# A two-helix minibinder for the cell division regulator GpsB

Target sequence, from Bacillota GpsB: MSLELKLDSNKIFHKVFEGTKPGYNALQVDTFLDIVIKDYETMEKYVTEIDQVIDNLKQSNRLLKNRLDLVESQKSVMEEKLKNISDNVNASRSNIEYLQRISVLEKALLNAGIDPNTLN

Starting binder, 68 residues: SELERFLDIADAVDDKIARYALAAAQESRRGDPKVDPGDHERLQRKRRRIRRFSARLKRRIRRRLRDR

Computed backbone of the complex, before any changes:
Amino acid sequence: MSLELKLDSNKIFHKVFEGTKPGYNALQVDTFLDIVIKDYETMEKYVTEIDQVIDNLKQSNRLLKNRLDLVESQKSVMEEKLKNISDNVNASRSNIEYLQRISVLEKALLNAGIDPNTLN
Amino acid sequence: SELERFLDIADAVDDKIARYALAAAQESRRGDPKVDPGDHERLQRKRRRIRRFSARLKRRIRRRLRDR
């Protein structure tokens, strides 16, 4: 985005009156005012372009924020699901270990002549 | 920045135009025949247009500088 103006503060200060009293010439004043109008039109277009860019960036920023929030929510749900799966695997492993231990104990009782089903 | 530079330009233009308006009023009171009445009215319309334009642009620019 590029801005080019014909005037600057220094040119305005010096252009008409540096070292001389300016002519009160209507043509000279009219020409200067036309240059001012042109530069102001150029500047208005520039500010309008800046406003449009800023509005587009704000809209993009809102969309990215919403998408980030959604992804964070999905991540949190997936983390909870993974924790539940891990907890279920650990519980299942513990159950298998218990059954194996019970089986060993029941075999030992049978070897000693005791029927495990009579004990309760 | 370019927005701040333009505010300086607009202030310089407003000041230059105010000085010319004062000088023109002084010459009109003296009855100087060198000033064509039609040229004077046309220039006054342009000066008022620029003044309104300057005020509008300065407001937009100052608002933008506040929000950055």

The site runs along a GpsB helix where hydrophobic residues, including Leu33, Val36, Ile37, Tyr40, Met43 and Val47, lie beside an acidic edge of Asp30, Asp34, Glu41, Glu44 and Asp51. The binder's second helix follows this surface, pairing nonpolar side chains with the hydrophobic strip and basic ones with the acids. Its first helix shares the strip and also reaches target Leu3, Ile12 and Tyr24.

All structures and changes in binding described here come from computation, not from experiment. Substitutions are always in the binder, and residues of the target are labelled as such.

## The first helix and the surface around target Met43

The first variant changes Leu3 to Gln, Ile9 to Met and Leu57 to Arg. In the starting design, Leu3 touches target Tyr46, Ile9 meets target Asp8, and Leu57 lies against target Tyr40 and Glu44. Computed binding goes down sharply, and the binder can no longer be placed reliably. Putting polar side chains at two hydrophobic contacts is a plausible cause, although the three effects cannot be separated.

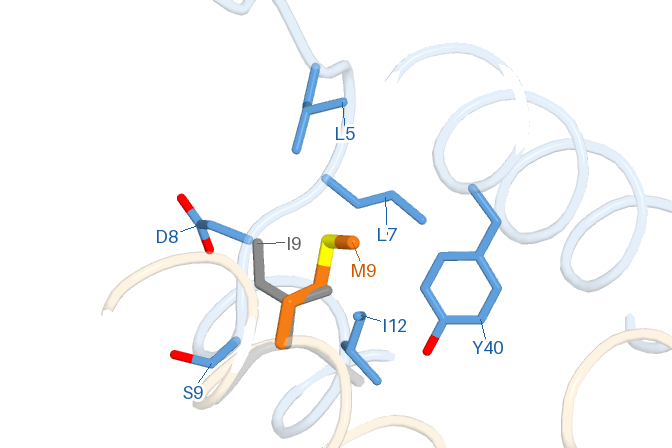
Ile9 to Met, with the old side chain in gray, the new one in orange, and target residues including Asp8, Ile12 and Tyr40 in blue. Only one of the repeated predictions is pictured each time, with dashes for its possible hydrogen bonds; the text counts only contacts that most of the models share.

Again from the start, Phe6 to Leu is combined with Ala24 to Leu and Ser54 to Tyr. Phe6 rests on target Tyr40 and Met43, Ala24 on target Tyr24, and Ser54 on target Tyr40. The set is predicted to be strongly deleterious, leaving no dependable structure to inspect. Two small interface residues become much larger, so crowding may contribute.

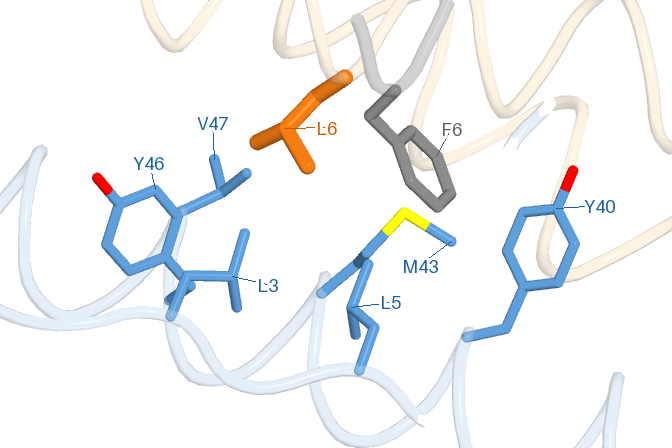
Phe6 to Leu, near target Tyr40, Met43 and Tyr46.

The next variant carries Leu3 to Met, Phe6 to Tyr and Glu27 to Leu. Leu3 and Phe6 between them cover target Tyr40, Met43 and Tyr46, while Glu27 grazes target Tyr24. Computed binding is essentially unchanged, and the starting design stays. Met3 extends to target Val47 and Ile50, Tyr6 meets target Leu5, Met43 and Tyr46, and Leu27 finds target Gly23. Contacts lost by Glu2 and Ile61 may offset these additions.

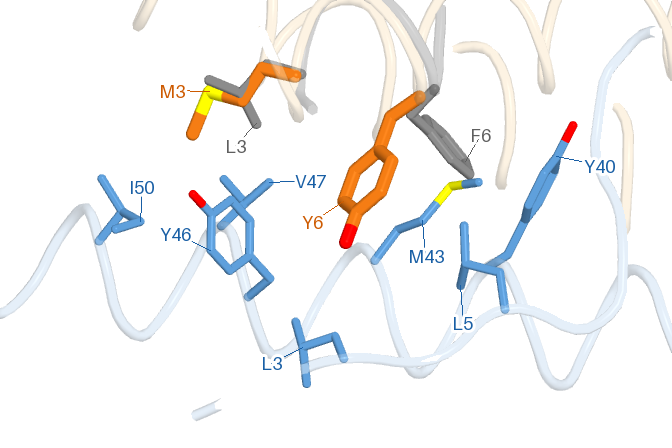
Phe6 to Tyr and Leu3 to Met, with target Leu5, Met43, Tyr46, Val47 and Ile50.

Glu2 to Ile, Phe6 to Gln and Ile17 to Val alter the contacts with target Leu3, target Tyr40 and Met43, and target Leu33, respectively. Computed binding falls steeply, and the modelled arrangement becomes uncertain. A polar amide may be a poor replacement for a ring on this hydrophobic patch, though the other substitutions could share responsibility.

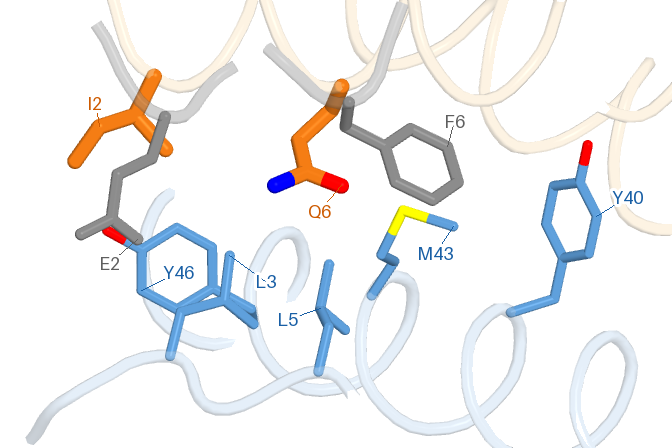
Phe6 to Gln and Glu2 to Ile, beside target Leu3, Tyr40 and Met43.

Another variant joins Phe6 to Val with Ile17 to Tyr and Ala23 to Arg. Phe6 sits on target Tyr40 and Met43, Ile17 on target Leu33, and Ala23 just reaches target Tyr24. The prediction is strongly deleterious, with no trustworthy placement of the binder. Valine may underfill its site, or the two larger residues may not fit theirs.

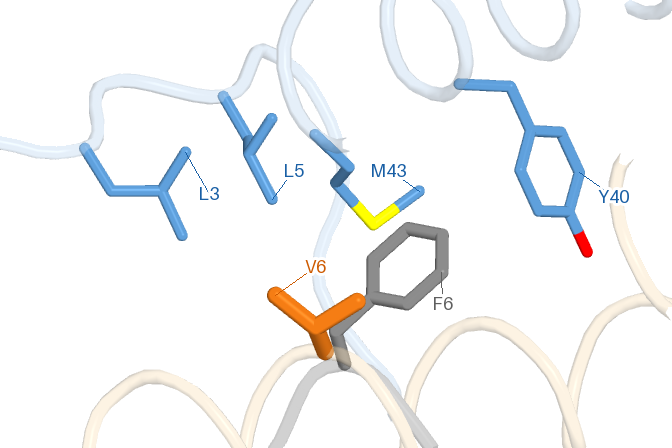
Phe6 to Val, among target Leu3, Leu5, Tyr40 and Met43.

Ala12 to Trp, Tyr20 to Ile and Ser54 to Tyr replace residues touching target Ile12, Val29 and Tyr40, respectively. Computed binding goes down by a wide margin, and the structure is too uncertain to interpret. Both variants containing Tyr54 behave this way, which suggests, without proving, that there is little room beside target Tyr40.

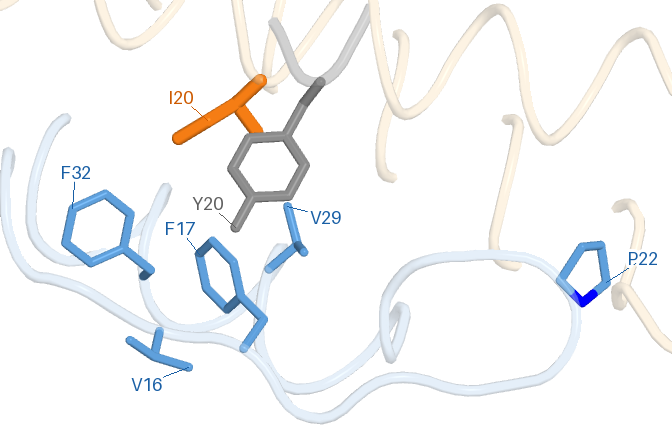
Tyr20 to Ile, near target Phe17, Val29 and Phe32.

Next come Glu2 to Asn, Phe6 to Ile and Ile61 to Val. Glu2 touches target Leu3, Phe6 target Tyr40 and Met43, and Ile61 target Met43 and Val47. Computed binding goes up, and all three are carried forward in the best design so far. Asn2 keeps its contact and adds a hydrogen bond to target Tyr46. Ile6 lies against target Leu3 and Met43, while Val61 only brushes target Val47. Nearby, Arg5 gains a hydrogen bond to the backbone of target Leu3, and Ile9 reaches target Met43. The start of the first helix probably seats better, but no substitution can take sole credit.

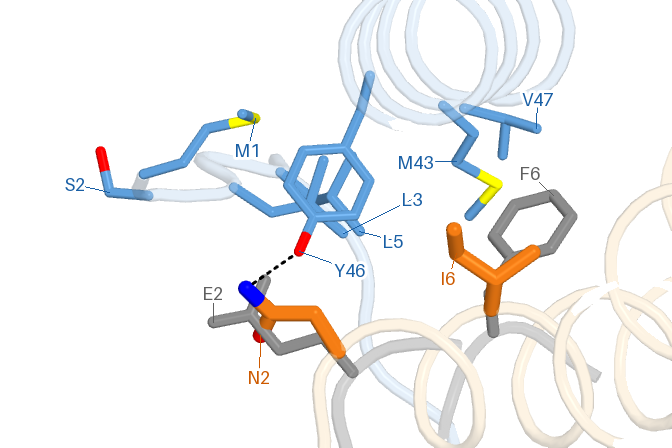
Glu2 to Asn and Phe6 to Ile, with target Leu3, Met43 and Tyr46.

## The connecting loop and the middle of the site

On this new background, a variant makes Asp8 to Asn, Ala10 to Ile and Lys34 to Met. Asp8 and Ala10 have marginal contact with target Ser9 and Tyr40, respectively, and Lys34 in the loop touches target Pro22. The combination is predicted to be neutral and is not kept. Ile10 reaches target Tyr40 and Met43, while Met34 meets target Gly23 and Tyr24, with a hydrogen bond between its backbone and that of the tyrosine. Added contacts evidently need not raise computed binding.

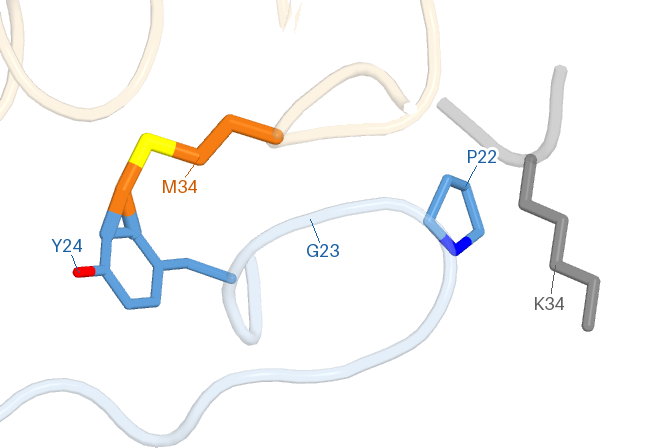
Lys34 to Met beside target Pro22, Gly23 and Tyr24, with the old binder superimposed on the new pose.

Arg5 to Trp, Lys46 to Leu and Ile50 to Glu are made together. Arg5 bonds to the backbone of target Leu3, Lys46 forms salt bridges with target Asp30 and Asp34, and Ile50 sits among target Leu33, Val36 and Ile37. A large drop in computed binding follows. Trp5 and Leu46 make nonpolar contacts but lose those polar links, and Glu50 leaves the aliphatic cluster to hydrogen bond with target Tyr40. Placing a charge on the hydrophobic strip while removing one from the acidic edge probably mismatches both surfaces.

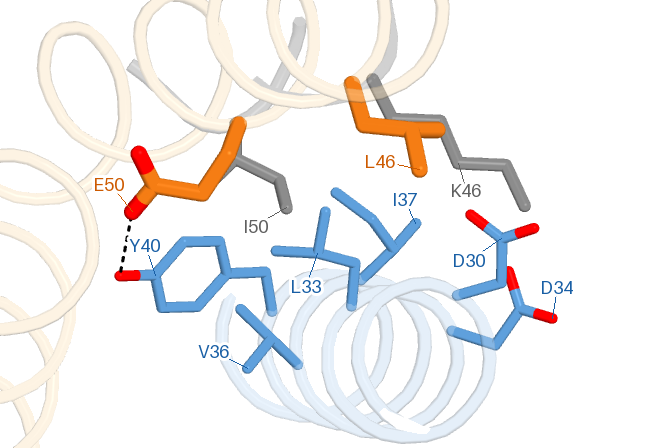
Ile50 to Glu and Lys46 to Leu, facing target Asp30, Leu33, Asp34, Ile37 and Tyr40.

The following variant has Lys34 to Gln, Arg42 to Gln and Leu43 to Met. Lys34 touches target Pro22, Arg42 pairs with target Asp30, and Leu43 covers target Ala26, Val29 and Asp30. Computed binding holds about level, so nothing is adopted. Gln34 keeps its contact and Met43 retains target Ala26 and Val29, but Gln42 has no steady partner. The Arg42 salt bridge seems dispensable, perhaps because Lys46 also pairs with that aspartate.

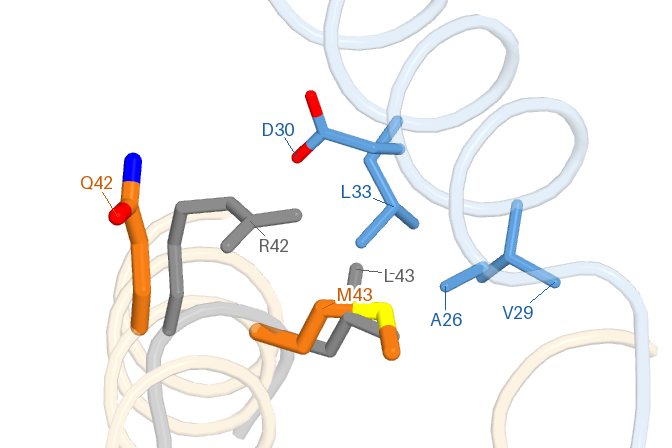
Leu43 to Met and Arg42 to Gln, with target Ala26, Val29 and Asp30.

Ile9 to Val, Arg42 to Glu and Leu57 to Tyr involve both helices. Ile9 touches target Asp8 and Met43, Arg42 pairs with target Asp30, and Leu57 spans target Tyr40, Met43 and Glu44. This variant is predicted to be deleterious. Val9 keeps both partners, but Glu42 loses the salt bridge and Tyr57 retains only target Glu44. Poorer hydrophobic packing at position 57 and a new acid near target Asp30 are both reasonable explanations.

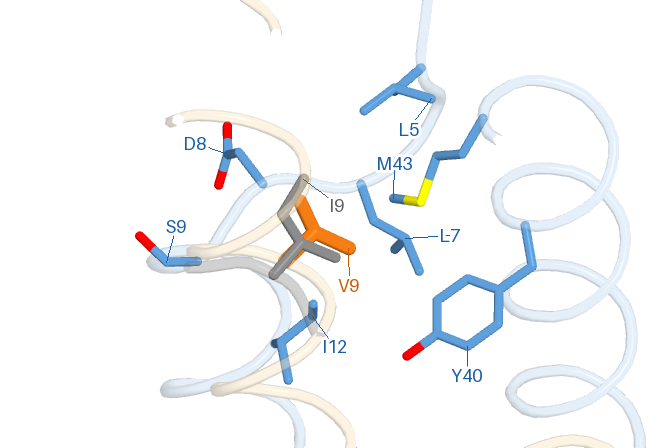
Ile9 to Val, near target Asp8, Ile12 and Met43.

## The acidic edge and the ends of the helices

Ile17 to Leu accompanies Phe53 to Ile and Arg56 to Pro. Ile17 touches target Leu33, Phe53 lies across target Tyr40, Glu41 and Glu44, and Arg56 forms a salt bridge with that last glutamate. The predicted effect is neutral, and the best design so far stands. Leu17 keeps its partner, Ile53 retains target Tyr40 and Glu44, and Pro56 makes no lasting contact. Arg56 appears nonessential, although proline usually disrupts helices and its tolerance here deserves caution.

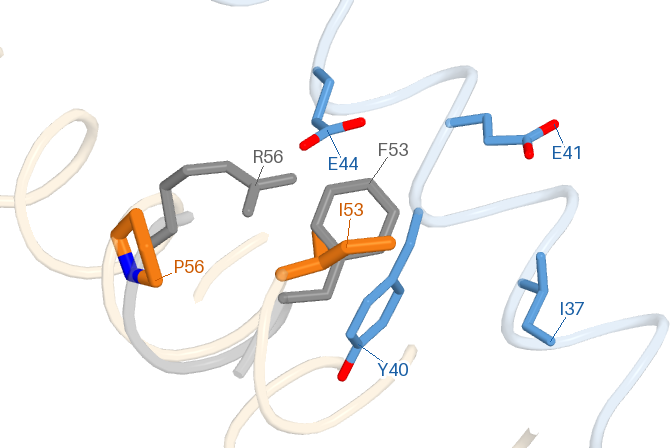
Phe53 to Ile and Arg56 to Pro, opposite target Tyr40, Glu41 and Glu44.

Ile6 to Phe restores the original ring, alongside Val35 to Leu and Phe53 to Tyr. Ile6 contacts target Leu3 and Met43, Val35 grazes target Pro22, and Phe53 covers target Tyr40, Glu41 and Glu44. Computed binding goes down, even though Tyr53 adds hydrogen bonds to target Glu44 and the backbone of target Tyr40. Phe6 trades target Leu3 for Tyr40, and Ile9, Val13 and Lys16 all lose interactions. The ring may shift the first helix unfavorably in this background.

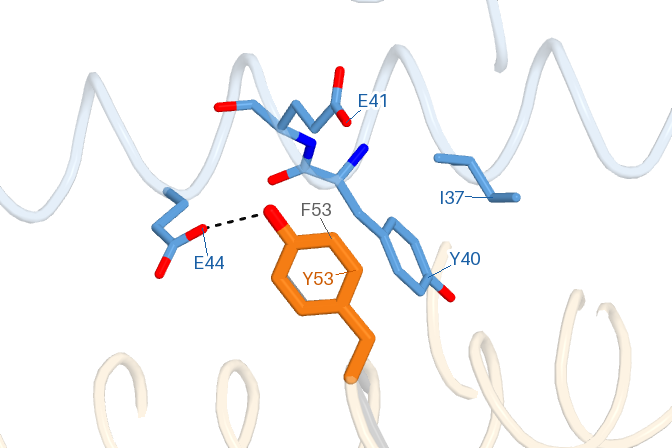
Phe53 to Tyr, with target Ile37, Tyr40, Glu41 and Glu44.

A further variant makes Asn2 to Val, Arg42 to Ala and Arg64 to Tyr. Asn2 hydrogen bonds to target Tyr46, while the arginines pair with target Asp30 and Asp51, respectively. Together the substitutions are predicted to be deleterious. Val2 keeps the packing without the hydrogen bond, Ala42 loses contact, and Tyr64 replaces its salt bridge with a hydrogen bond and broader packing. Since losing Arg42 is tolerated in an earlier variant, positions 2 and 64 are the likelier causes.

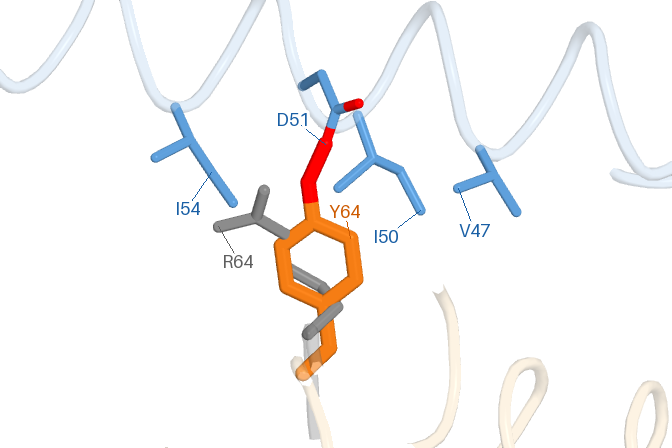
Arg64 to Tyr, beside target Val47, Ile50, Asp51 and Ile54.

Asn2 to Lys is then combined with Arg56 to Met and Arg60 to Lys. Asn2 bonds to target Tyr46, both arginines pair with target Glu44, and Arg60 also reaches target Val47, Thr48 and Asp51. Computed binding declines. Lys2 bonds to the backbone of target Met1 instead, Met56 merely touches target Glu44, and Lys60 keeps only target Val47. The lost polar interactions may add up, and keeping the charge at position 60 does not preserve arginine's network.

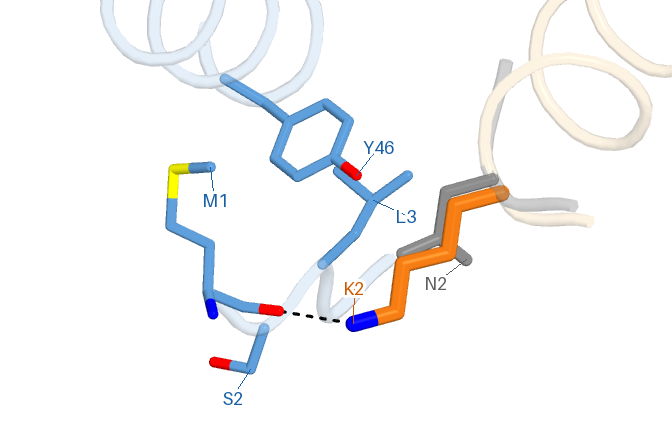
Asn2 to Lys, with target Met1, Ser2, Leu3 and Tyr46.

## Around target Tyr40 and the rim near the loop

Val13 to Ala, Phe53 to Met and Arg60 to Gln come next. Val13 touches target Ile12, Val36 and Tyr40, Phe53 target Tyr40, Glu41 and Glu44, and Arg60 target Glu44, Val47, Thr48 and Asp51. Computed binding scarcely moves, and the variant is set aside. Ala13 only skims its partners, Met53 holds target Tyr40 and Glu41, and Gln60 retains just target Val47. The contacts do not explain why these losses cost so little.

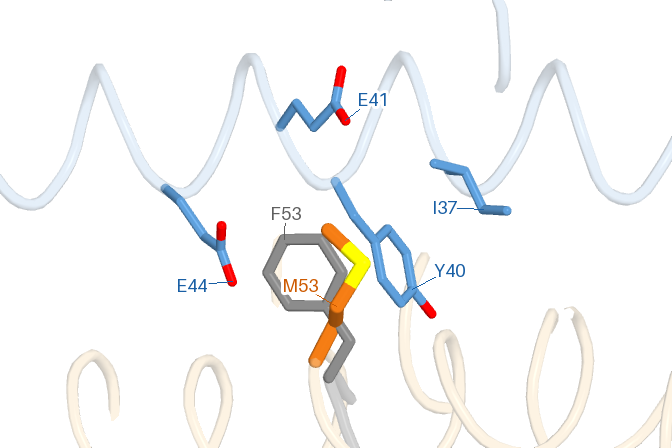
Phe53 to Met, near target Ile37, Tyr40, Glu41 and Glu44.

Phe53 to Met recurs, now with Glu27 to Ile and Asp39 to Arg. Phe53 has the same partners as before, Glu27 touches target Gly23, and Asp39 hardly reaches target Ala26. The set is predicted to be beneficial and becomes the best design so far. Met53 again lies on target Tyr40 and Glu41, Arg39 settles against target Ala26, and Ile27 has no stable contact. Elsewhere, Arg30 meets target Pro22 and Asp67 pairs with target Lys58. Met53 also occurs in a neutral variant, so the gain may instead reflect removing two acids and adding a base near an acidic target.

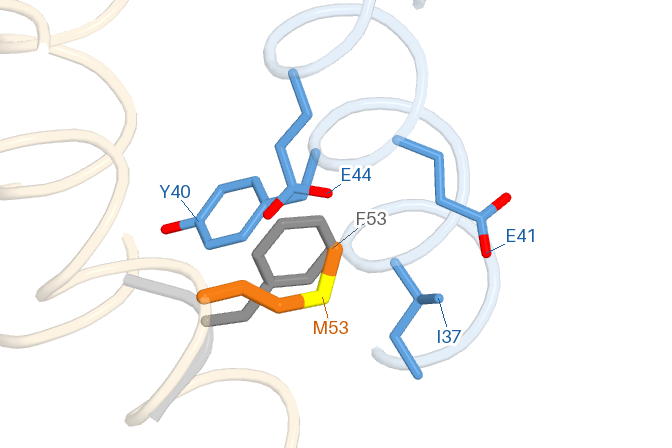
Phe53 to Met, facing target Tyr40 and Glu41, with target Ile37 and Glu44 alongside.

From that design, a variant makes Arg30 to Gln, Ser54 to Asp and Leu57 to Ile. Arg30 touches target Pro22, Ser54 target Tyr40, and Leu57 target Tyr40, Met43 and Glu44. The prediction is neutral, and none is retained. Asp54 hydrogen bonds to target Tyr40 and Ile57 adds target Val47, but Gln30 loosens its contact, and Ile9, Val13 and Ile50 lose some packing. Gains and losses plausibly cancel.

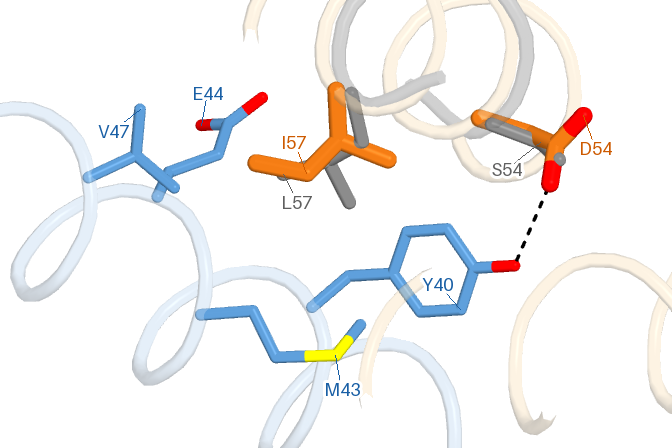
Leu57 to Ile and Ser54 to Asp, with target Tyr40, Met43, Glu44 and Val47.

## The whole interface

The best design overall carries Glu2 to Asn, Phe6 to Ile, Glu27 to Ile, Asp39 to Arg, Phe53 to Met and Ile61 to Val. Its computed binding is far above that of the start, and its interface is modelled with confidence.

Final sequence: SNLERILDIADAVDDKIARYALAAAQISRRGDPKVDPGRHERLQRKRRRIRRMSARLKRRVRRRLRDR

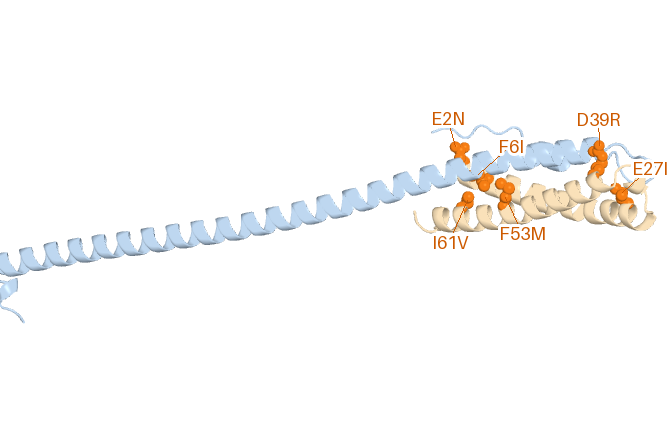
The final complex, with GpsB in pale blue, the binder in pale orange, and side chains that differ from the start as orange spheres.

Because substitutions are always grouped, preferences at single positions remain inferences. The predictions favor a binder with medium-sized hydrophobic side chains along the central strip: Ile6 and Ile9 at target Met43, Ile50 at target Leu33, Val36 and Ile37, and leucine or isoleucine at position 57. Position 53 accepts methionine, phenylalanine or isoleucine, while position 54 appears to need something small beside target Tyr40. Hydrophobicity alone is no guarantee at position 6, where leucine and valine both occur in variants predicted to be strongly deleterious.

Around that core, the predictions favor Asn2 bonding to target Tyr46, Lys46 pairing with target Asp30 and Asp34, probably Arg64 at target Asp51, and less negative charge near the binder's loop. The salt bridges of Arg42, Arg56 and Arg60 each look expendable in at least one setting. The predictions disfavor variants with a charge at position 50 or 57, tyrosine at position 54 or 57, or several polar anchors removed at once.